Scientist: The target is a DUF4178 domain-containing protein from Pseudomonas.

Target sequence: MNISRSEKGWPVIDRGDVPPVSGRLNGILKVQDEEAIPVTATGLYFYWIKDPPYFFLLVEDNRIEMELTLRGEELKEGEKYVIDMKNPSDVEATLLWKGSAGQSESDKVGELYVRFITPEGDFERIEGNFSFEYTEMGVGFERKVEFSCQNFSFKVPK

Starting nanobody, numbered sequentially: QVQLQESGGGLVQPGGSLRLSCAASGSLSRLYRMGWYRQAPGKQREPVAISLDEDESQYAEPVKGRFTISRDNAQNKVYLQMNSLKPEDTAVYYCWLISALQPGESWGQGTQVTVSS

A model of the two together, with the target as the first chain:
């Protein structure tokens, strides 16, 4: 377990501390008016705790050298969560990929929907969708970035 | 949060050179970006040079050909070699980092670069 915490009080996570989970996540990355880039997770990593409540999802797509994280407090079946950095209950997203400028950006804004959390033996299956957008601001340019995942499904230990 | 420690600023004559360095400590993902922004008095902070990955970098137009960013991935450090310095390069230079494992952007405390004859 990580012992460091951010300004929002969330644990600071080492990648090696986040266990891999089995499942799938497919998405679409769209940058401005460019052709949409299909995303297929080549790595899924998930971690959650109850006290204080916290979850962390890391999605990798190694073909495009992408890392996407979603983090927040509690995930409940049937709940929708705002992706925004303004409240403790908001979900925070961070997105990097080989083509990103890696420069200043507006806050990411969107929504995470947790459709199902279903018991499966020693695991729970989490299913849902999410999307968000932001403006990436580089040296002398701005471009709109959108990411959407219409359906994800992965298993986490109870 | 990732912590950034800058060094290398100072006072230099026009035409001179300085090398800034920044070390990152804390939890970093495989994909992280480091770079340098600067803020002159009365102006907004602006990007100067960003290291995108091992082989790719971006530079603001006023510094192209004069500034070079480089990385030491083993030490999680980034350097900014500033040559042919001009008075208009006078600013506080901030180390900057973003990583998927850390919320938001990380900033150093800044180091003053003054180019004066």
């Amino acid at each position: 377990m990580n012992i460091s915490r951010s300004e929002k009080g969330w644990p600071v996570i080492d990648r090696g501390d986040v266990p891999p989970v089995s499942g799938r996540l497919n998405g679409i990355l769209k940058v401005q008016d460019e052709e949409a880039i299909p995303v297929t997770a080549t790595g899924l990593y998930f971690y959650w705790i109850k006290d204080p409540p916290y979850f962390f999802l890391l999605v990798e797509d190694n073909r495009i050298e992408m890392e996407l994280t979603l983090r927040g407090e509690e995930l409940k079946e049937g709940e929708k969560y705002v992706i925004d950095m303004k409240n403790p209950s908001d979900v925070e997203a961070t997105l990097l990929w080989k083509g990103s400028a890696g420069q200043s950006e507006s806050d990411k804004v969107g929504e995470l929907y947790v459709r199902f959390i279903t018991p499966e033996g020693d695991f729970e299956r989490i299913e849902g969708n999410f999307s968000f957008e932001y403006t990436e601001m580089g040296v002398g340019f701005e471009r709109k970035v959108e990411f959407s995942c219409q359906n994800f499904s992965f298993k986490v230990p109870k | 949060q990732v912590q950034l420690q800058e060094s290398g600023g100072g006072l230099v004559q026009p035409g001179g050179s300085l090398r800034l360095s920044c070390a990152a400590s804390g939890s970093l993902s495989r994909l992280y970006r480091m770079g340098w922004y600067r803020q002159a008095p009365g102006k907004q902070r602006e990007p100067v040079a960003i290291s995108l990955d091992e082989d790719e970098s971006q530079y603001a137009e006023p510094v192209k050909g004069r500034f070079t960013i480089s990385r030491d991935n083993a030490q999680n450090k980034v350097y900014l070699q500033m040559n042919s310095l001009k008075p208009e390069d006078t600013a506080v230079y901030y180390c900057w980092l973003i990583s998927a494992l850390q919320p938001g952007e990380s900033w150093g405390q800044g180091t003053q670069v003054t180019v004066s004859s």

Colleague: All structures and binding outcomes here are computed predictions, not measurements.

Scientist: What happens with the binder edits serine 27 to alanine and glycine 104 to serine? Ser27 hydrogen-bonds to target Asp14, and Gly104's backbone to target Glu92.

Colleague: Predicted affinity is about unchanged, so the start remains the current lead. Ala27 still rests against Asp14, while Ser104 finds no steady partner. Both hydrogen bonds seem dispensable.

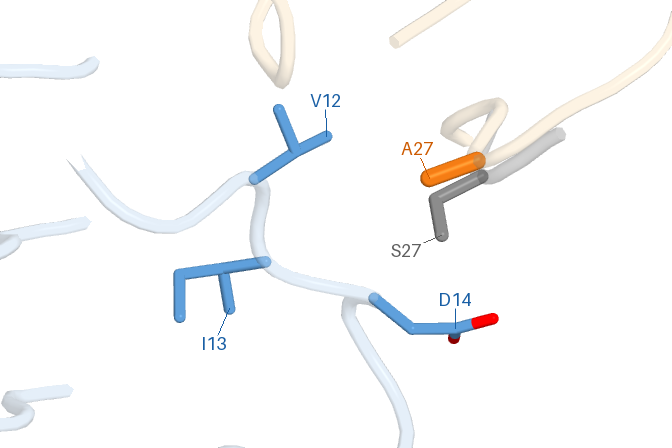
Serine 27 to alanine near target Asp14, with the old side chain gray, the new one orange and target residues blue. Throughout, dashed lines are the polar contacts of just the one model drawn; the text follows the consensus of the predictions, so the two can differ.

Scientist: And alanine 100 to leucine with leucine 101 to tyrosine? In CDR3, Ala100 lies against target Glu67, and Leu101 against target Asp14, Arg15 and Phe56.

Colleague: That design is predicted to bind far worse and is dropped. No reliable placement emerges, so contacts can't explain it; the larger side chains may not fit.

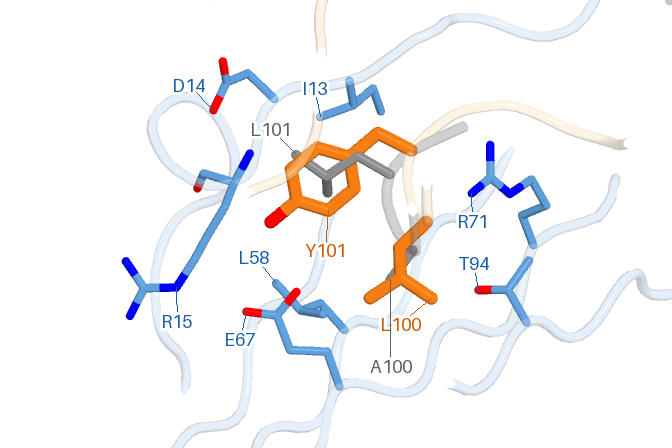
Alanine 100 to leucine and leucine 101 to tyrosine, near target Arg15 and Glu67.

Scientist: What about leucine 28 to isoleucine and alanine 100 to serine? Leu28 has no steady contact; Ala100's backbone bonds to target Thr69 and Arg71.

Colleague: They score about level, and the current lead stays. Ile28 also lacks a partner. Ser100 keeps those bonds and adds one to target Glu67, suggesting that a small polar residue fits.

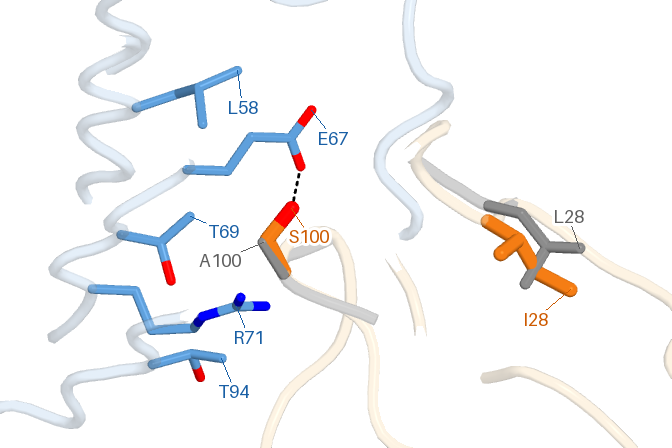
Leucine 28 to isoleucine and alanine 100 to serine, with target Glu67, Thr69 and Arg71.

Scientist: Take arginine 30 to glycine and isoleucine 98 to leucine. Arg30's backbone bonds to target Glu67, and Ile98 meets target Leu96.

Colleague: Predicted affinity is higher, making this the current lead. Gly30 only grazes Glu67, but Leu98 reaches target Gly102 and Gln103 as well as Leu96. Leucine's branching may fit better, though either edit could be responsible.

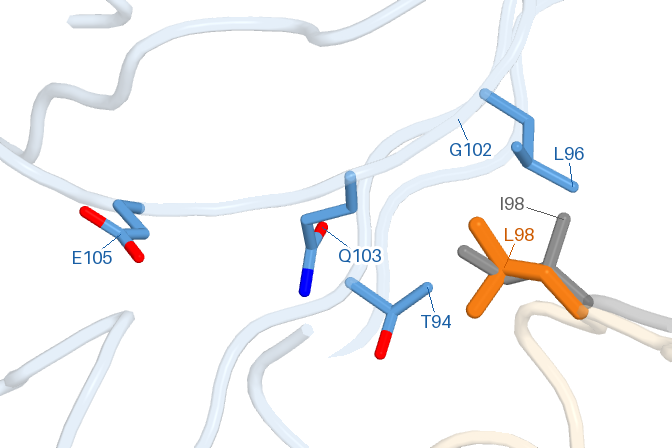
Isoleucine 98 to leucine, near target Leu96, Gly102 and Gln103.

Scientist: How about serine 27 to glutamate and leucine 101 to valine? Ser27 now skims target Val12 and Asp14; Leu101 nestles against target Arg15, Phe56 and Leu58.

Colleague: The design is far inferior by the score and is discarded. Glu27 brings negative charge near Asp14, and Val101 loses Phe56 and Leu58. Valine is probably too short for that hydrophobic patch.

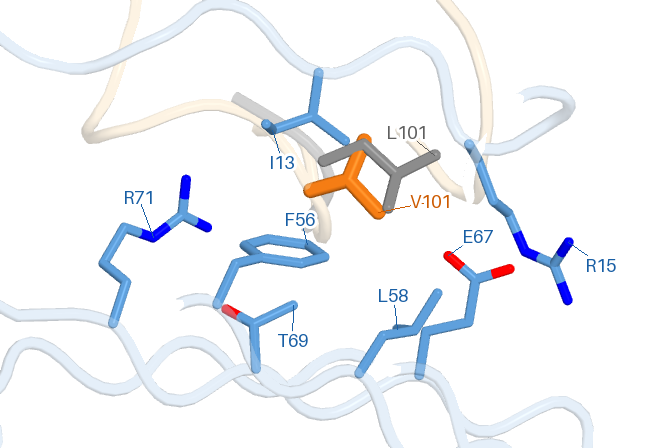
Leucine 101 to valine, near target Arg15, Phe56 and Leu58.

Scientist: In CDR2, what of isoleucine 50 to serine and glutamine 58 to phenylalanine? Both touch target Val139, and Gln58 also bonds to its backbone and meets target Phe141.

Colleague: They are predicted to destabilize the complex greatly, so neither is kept. The binder shifts, with Ser50 and Phe58 both moving toward target Gln103. Uncovering the hydrophobic Val139 is a plausible cost.

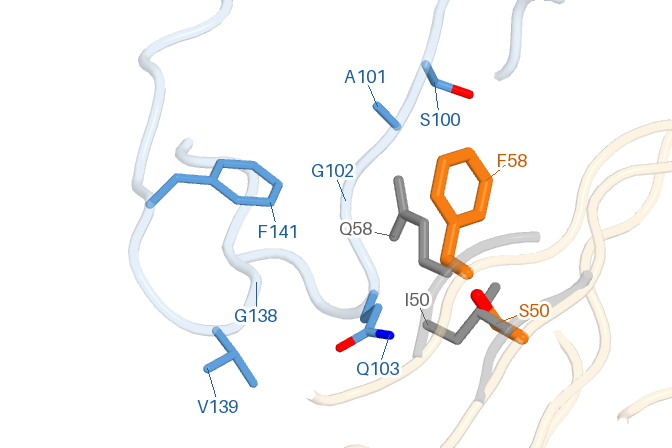
Isoleucine 50 to serine and glutamine 58 to phenylalanine, near target Gln103 and Val139.

Scientist: And arginine 33 to serine with glutamate 105 to threonine? Arg33 in CDR1 hydrogen-bonds to target Trp97 and Ser100; binder Glu105 brushes target Gln103.

Colleague: Predicted affinity is lower, and the current lead holds. Ser33 just grazes target Leu96, and Thr105 makes little contact. Serine likely cannot reach the backbone carbonyls that arginine engages.

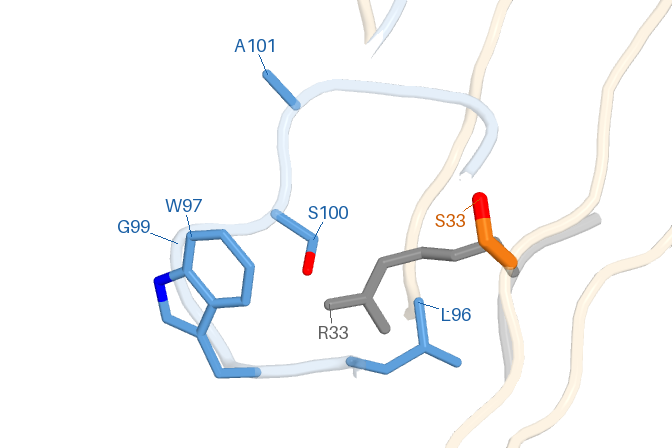
Arginine 33 to serine, near target Leu96, Trp97 and Ser100.

Scientist: What about aspartate 53 to serine and glutamate 105 to aspartate? Asp53 has no steady partner, and binder Glu105 only brushes target Gln103.

Colleague: This design is predicted to bind better and becomes the current lead. Ser53 stays unengaged, while Asp105 lies against Gln103 and hydrogen-bonds to target Ser104's backbone and side chain. The shorter arm may position its carboxylate better, though Ser53 could contribute.

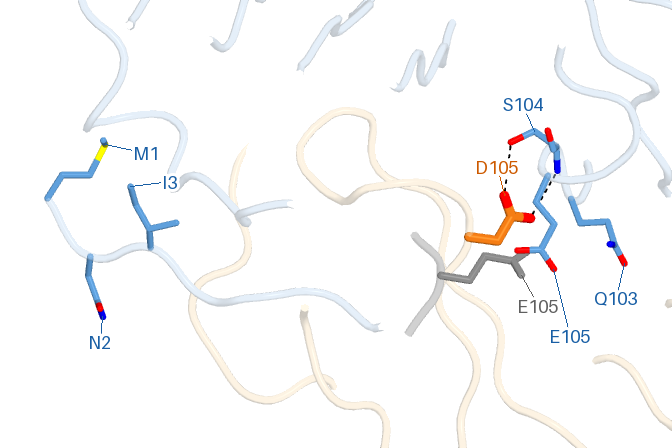
Glutamate 105 to aspartate, near target Gln103 and Ser104.

Scientist: Consider tyrosine 59 to lysine and leucine 98 to lysine. Tyr59 skims target Val139; Leu98 rests on target Leu96.

Colleague: Predicted affinity hardly moves, so neither is adopted. Lys59 remains peripheral. Lys98 keeps Leu96 and bonds to target Leu95 and Ser104, so its hydrocarbon stem apparently substitutes for leucine.

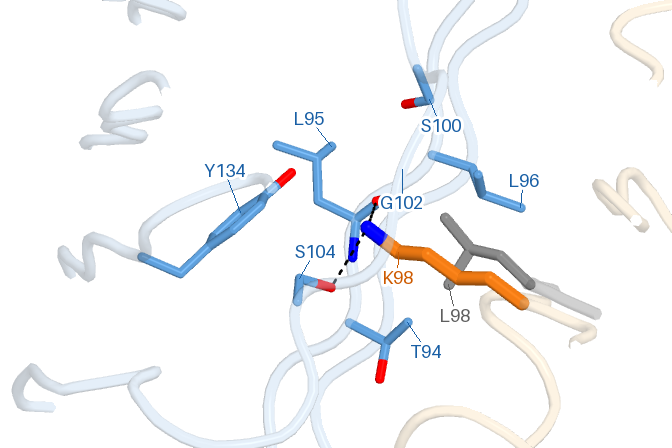
Leucine 98 to lysine, near target Leu95, Leu96 and Ser104.

Scientist: And serine 27 to asparagine with isoleucine 50 to proline? Ser27 currently bonds to target Asp14, and Ile50 covers target Val139.

Colleague: These are expected to reduce affinity sharply and are set aside. Asn27 touches Asp14 without the bond. Pro50 meets target Gln103 instead, and binder Gln58 also leaves Val139. Proline may distort the strand supporting them.

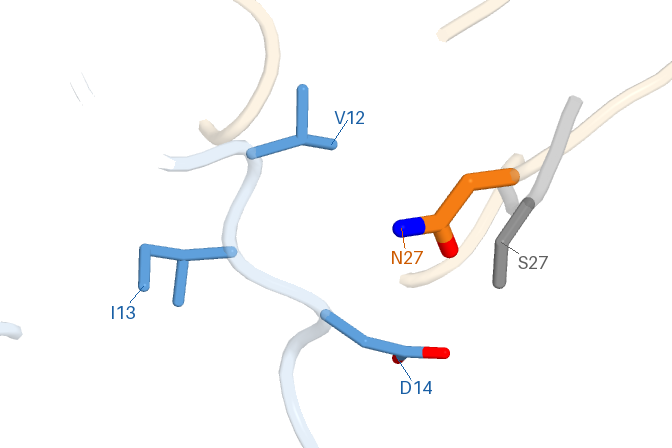
Serine 27 to asparagine, near target Val12, Ile13 and Asp14.

Scientist: What of leucine 98 to tyrosine and alanine 100 to arginine? Leu98 contacts target Leu96; Ala100 sits against target Glu67 and Thr94.

Colleague: The design is predicted to bind much worse and is dropped. Tyr98 bonds to target Leu95 and Lys108, and Arg100 forms a salt bridge with Glu67. However, Arg100 lacks the backbone bond to target Thr69, and binder Leu101 loses target Arg15. The added bulk probably displaces the loop.

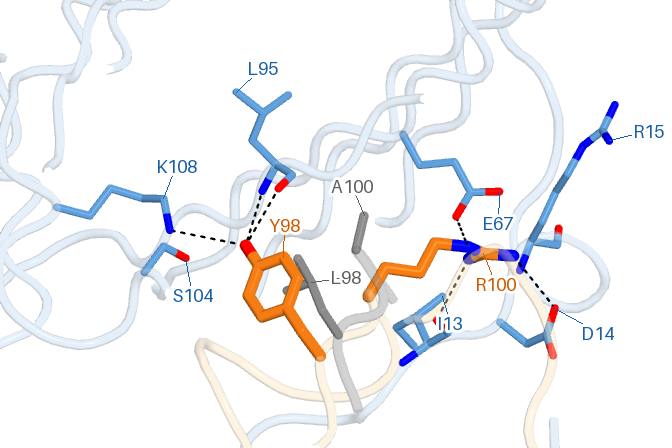
Leucine 98 to tyrosine and alanine 100 to arginine, near target Glu67, Leu95 and Lys108.

Scientist: How about serine 27 to threonine and alanine 100 to leucine? Ser27 bonds to target Asp14, and Ala100's backbone to target Thr69 and Arg71.

Colleague: Predicted affinity is far lower, leaving the current lead in place. Thr27 disengages. Leu100 touches more of the target but loses the Thr69 bond, as arginine does, suggesting that close backbone pairing needs a small residue.

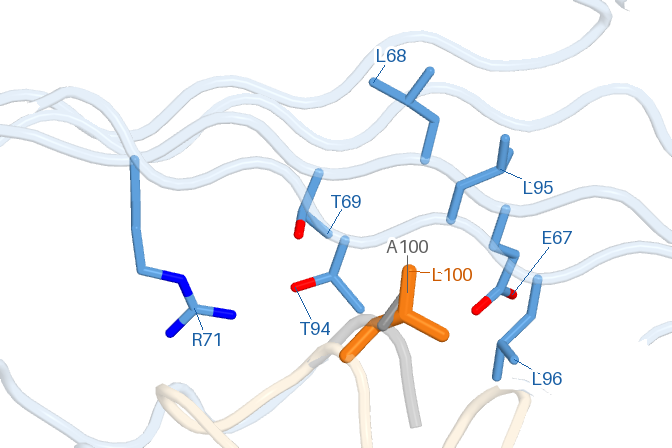
Alanine 100 to leucine, near target Glu67, Thr69 and Thr94.

Scientist: Take leucine 52 to arginine and aspartate 105 to glutamate. Leu52 touches target Ala101, and Asp105 bonds to target Ser104.

Colleague: They are predicted to destabilize the complex severely and aren't kept. Arg52 trades nonpolar contact for bonds to the backbone of target Lys98 and Ser100. Binder Glu105 loses the Ser104 bonds, again suggesting that aspartate's length fits better.

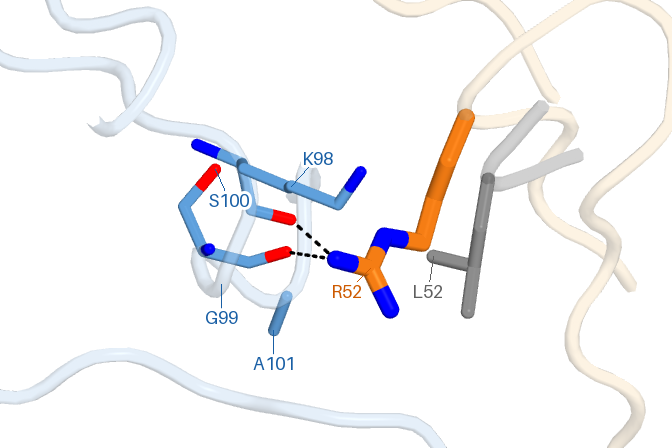
Leucine 52 to arginine, near target Lys98, Ser100 and Ala101.

Scientist: And serine 27 to aspartate with proline 103 to asparagine? Ser27 bonds to target Asp14; Pro103 lies against target Ser6, Trp10, Arg71 and Glu92.

Colleague: The pair is expected to enhance affinity, and this design becomes the current lead. Asn103 hydrogen-bonds to both Arg71 and Glu92, as an amide can both accept and donate. That plausibly outweighs placing Asp27 near the similarly charged Asp14.

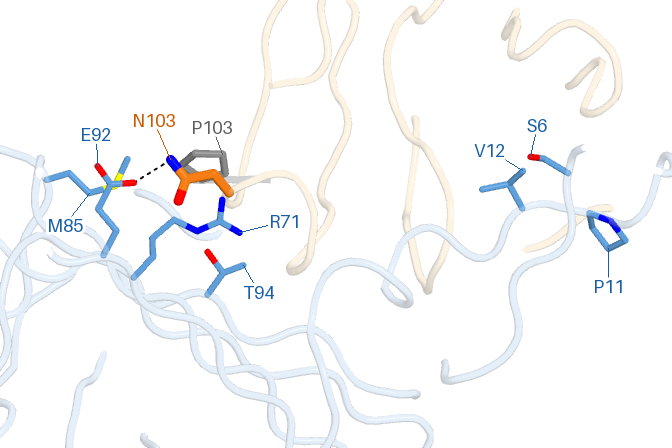
Proline 103 to asparagine, near target Arg71 and Glu92.

Scientist: What about asparagine 103 to aspartate and glycine 104 to alanine? Asn103 bridges target Arg71 and Glu92; Gly104 grazes target Thr94.

Colleague: By the score, that design is far inferior, so the current lead stands. Asp103 gives up both bonds for one to target Ser6, and Ala104 makes only faint contact. Repulsion from Glu92 is a likely factor.

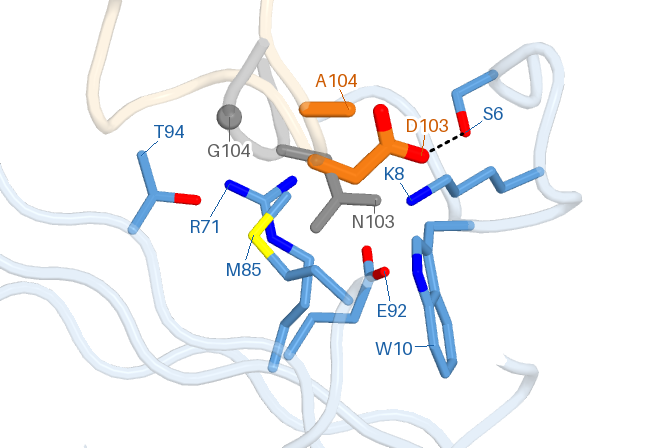
Asparagine 103 to aspartate and glycine 104 to alanine, near target Ser6, Arg71 and Glu92.

Scientist: And isoleucine 50 to leucine with aspartate 105 to serine? Ile50 covers target Val139; Asp105 bonds to target Ser104, close to target Glu105.

Colleague: Predicted affinity is much lower, and both are discarded. Leu50 keeps Val139. Ser105 bonds to target Glu105 instead of Ser104, and binder Trp107 loses its hold on that glutamate. Those losses may outweigh any relief of charge repulsion.

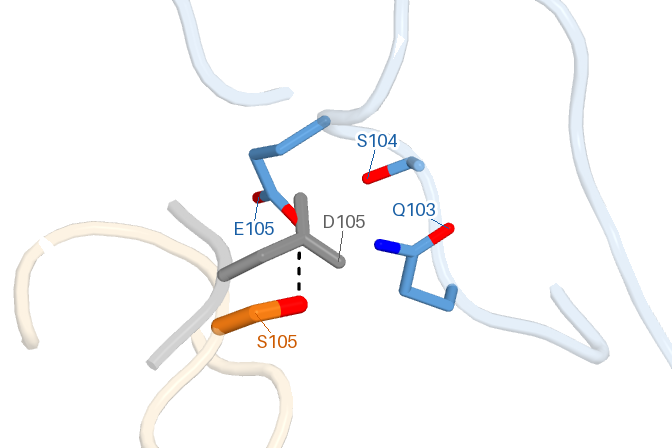
Aspartate 105 to serine, near target Gln103, Ser104 and Glu105.

Scientist: What of tryptophan 96 to isoleucine and asparagine 103 to methionine? Trp96 lies on target Gly102 and Gln103; Asn103 bonds to target Arg71 and Glu92.

Colleague: The design is predicted to bind far worse and is dropped. Ile96 retains only Gln103, and Met103 merely brushes Arg71 and target Ser6. Losing the broad ring or the amide could explain it.

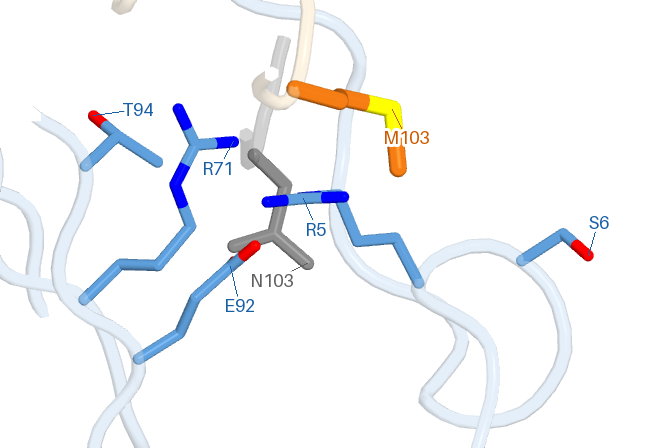
Asparagine 103 to methionine, near target Ser6, Arg71 and Glu92.

Scientist: Which design is best overall?

Colleague: The current lead, carrying Asp27, Gly30, Ser53, Leu98, Asn103 and Asp105. It is predicted to bind far better than the start, with a confidently modelled interface.

Its sequence: QVQLQESGGGLVQPGGSLRLSCAASGDLSGLYRMGWYRQAPGKQREPVAISLSEDESQYAEPVKGRFTISRDNAQNKVYLQMNSLKPEDTAVYYCWLLSALQNGDSWGQGTQVTVSS

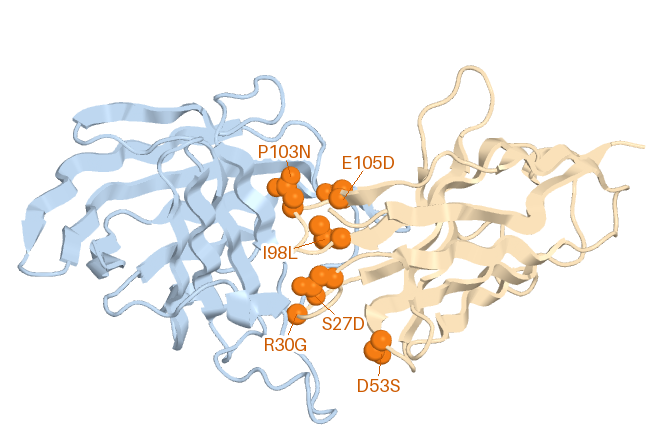
The final complex, target pale blue and binder pale orange, with side chains that differ from the start as orange spheres.

Scientist: What does this target want from a binder?

Colleague: Edits come in pairs, so individual preferences are inferred. In the binder's CDR3, the predictions favor alanine or serine at 100 for backbone pairing with target Thr69 and Arg71, and leucine at 101 against target Phe56 and Leu58. They favor Asn103 between target Arg71 and Glu92, Asp105 at target Ser104, Trp96 on target Gly102 and Gln103, and leucine or lysine at 98 on target Leu96.

Elsewhere, they favor binder Arg33 reaching the backbone around target Trp97, Ile50 and Gln58 covering target Val139, and Leu52 on target Ala101. They disfavor bulk at binder position 100, an acid or methionine at 103, shortening 33 or 101, and uncovering Val139.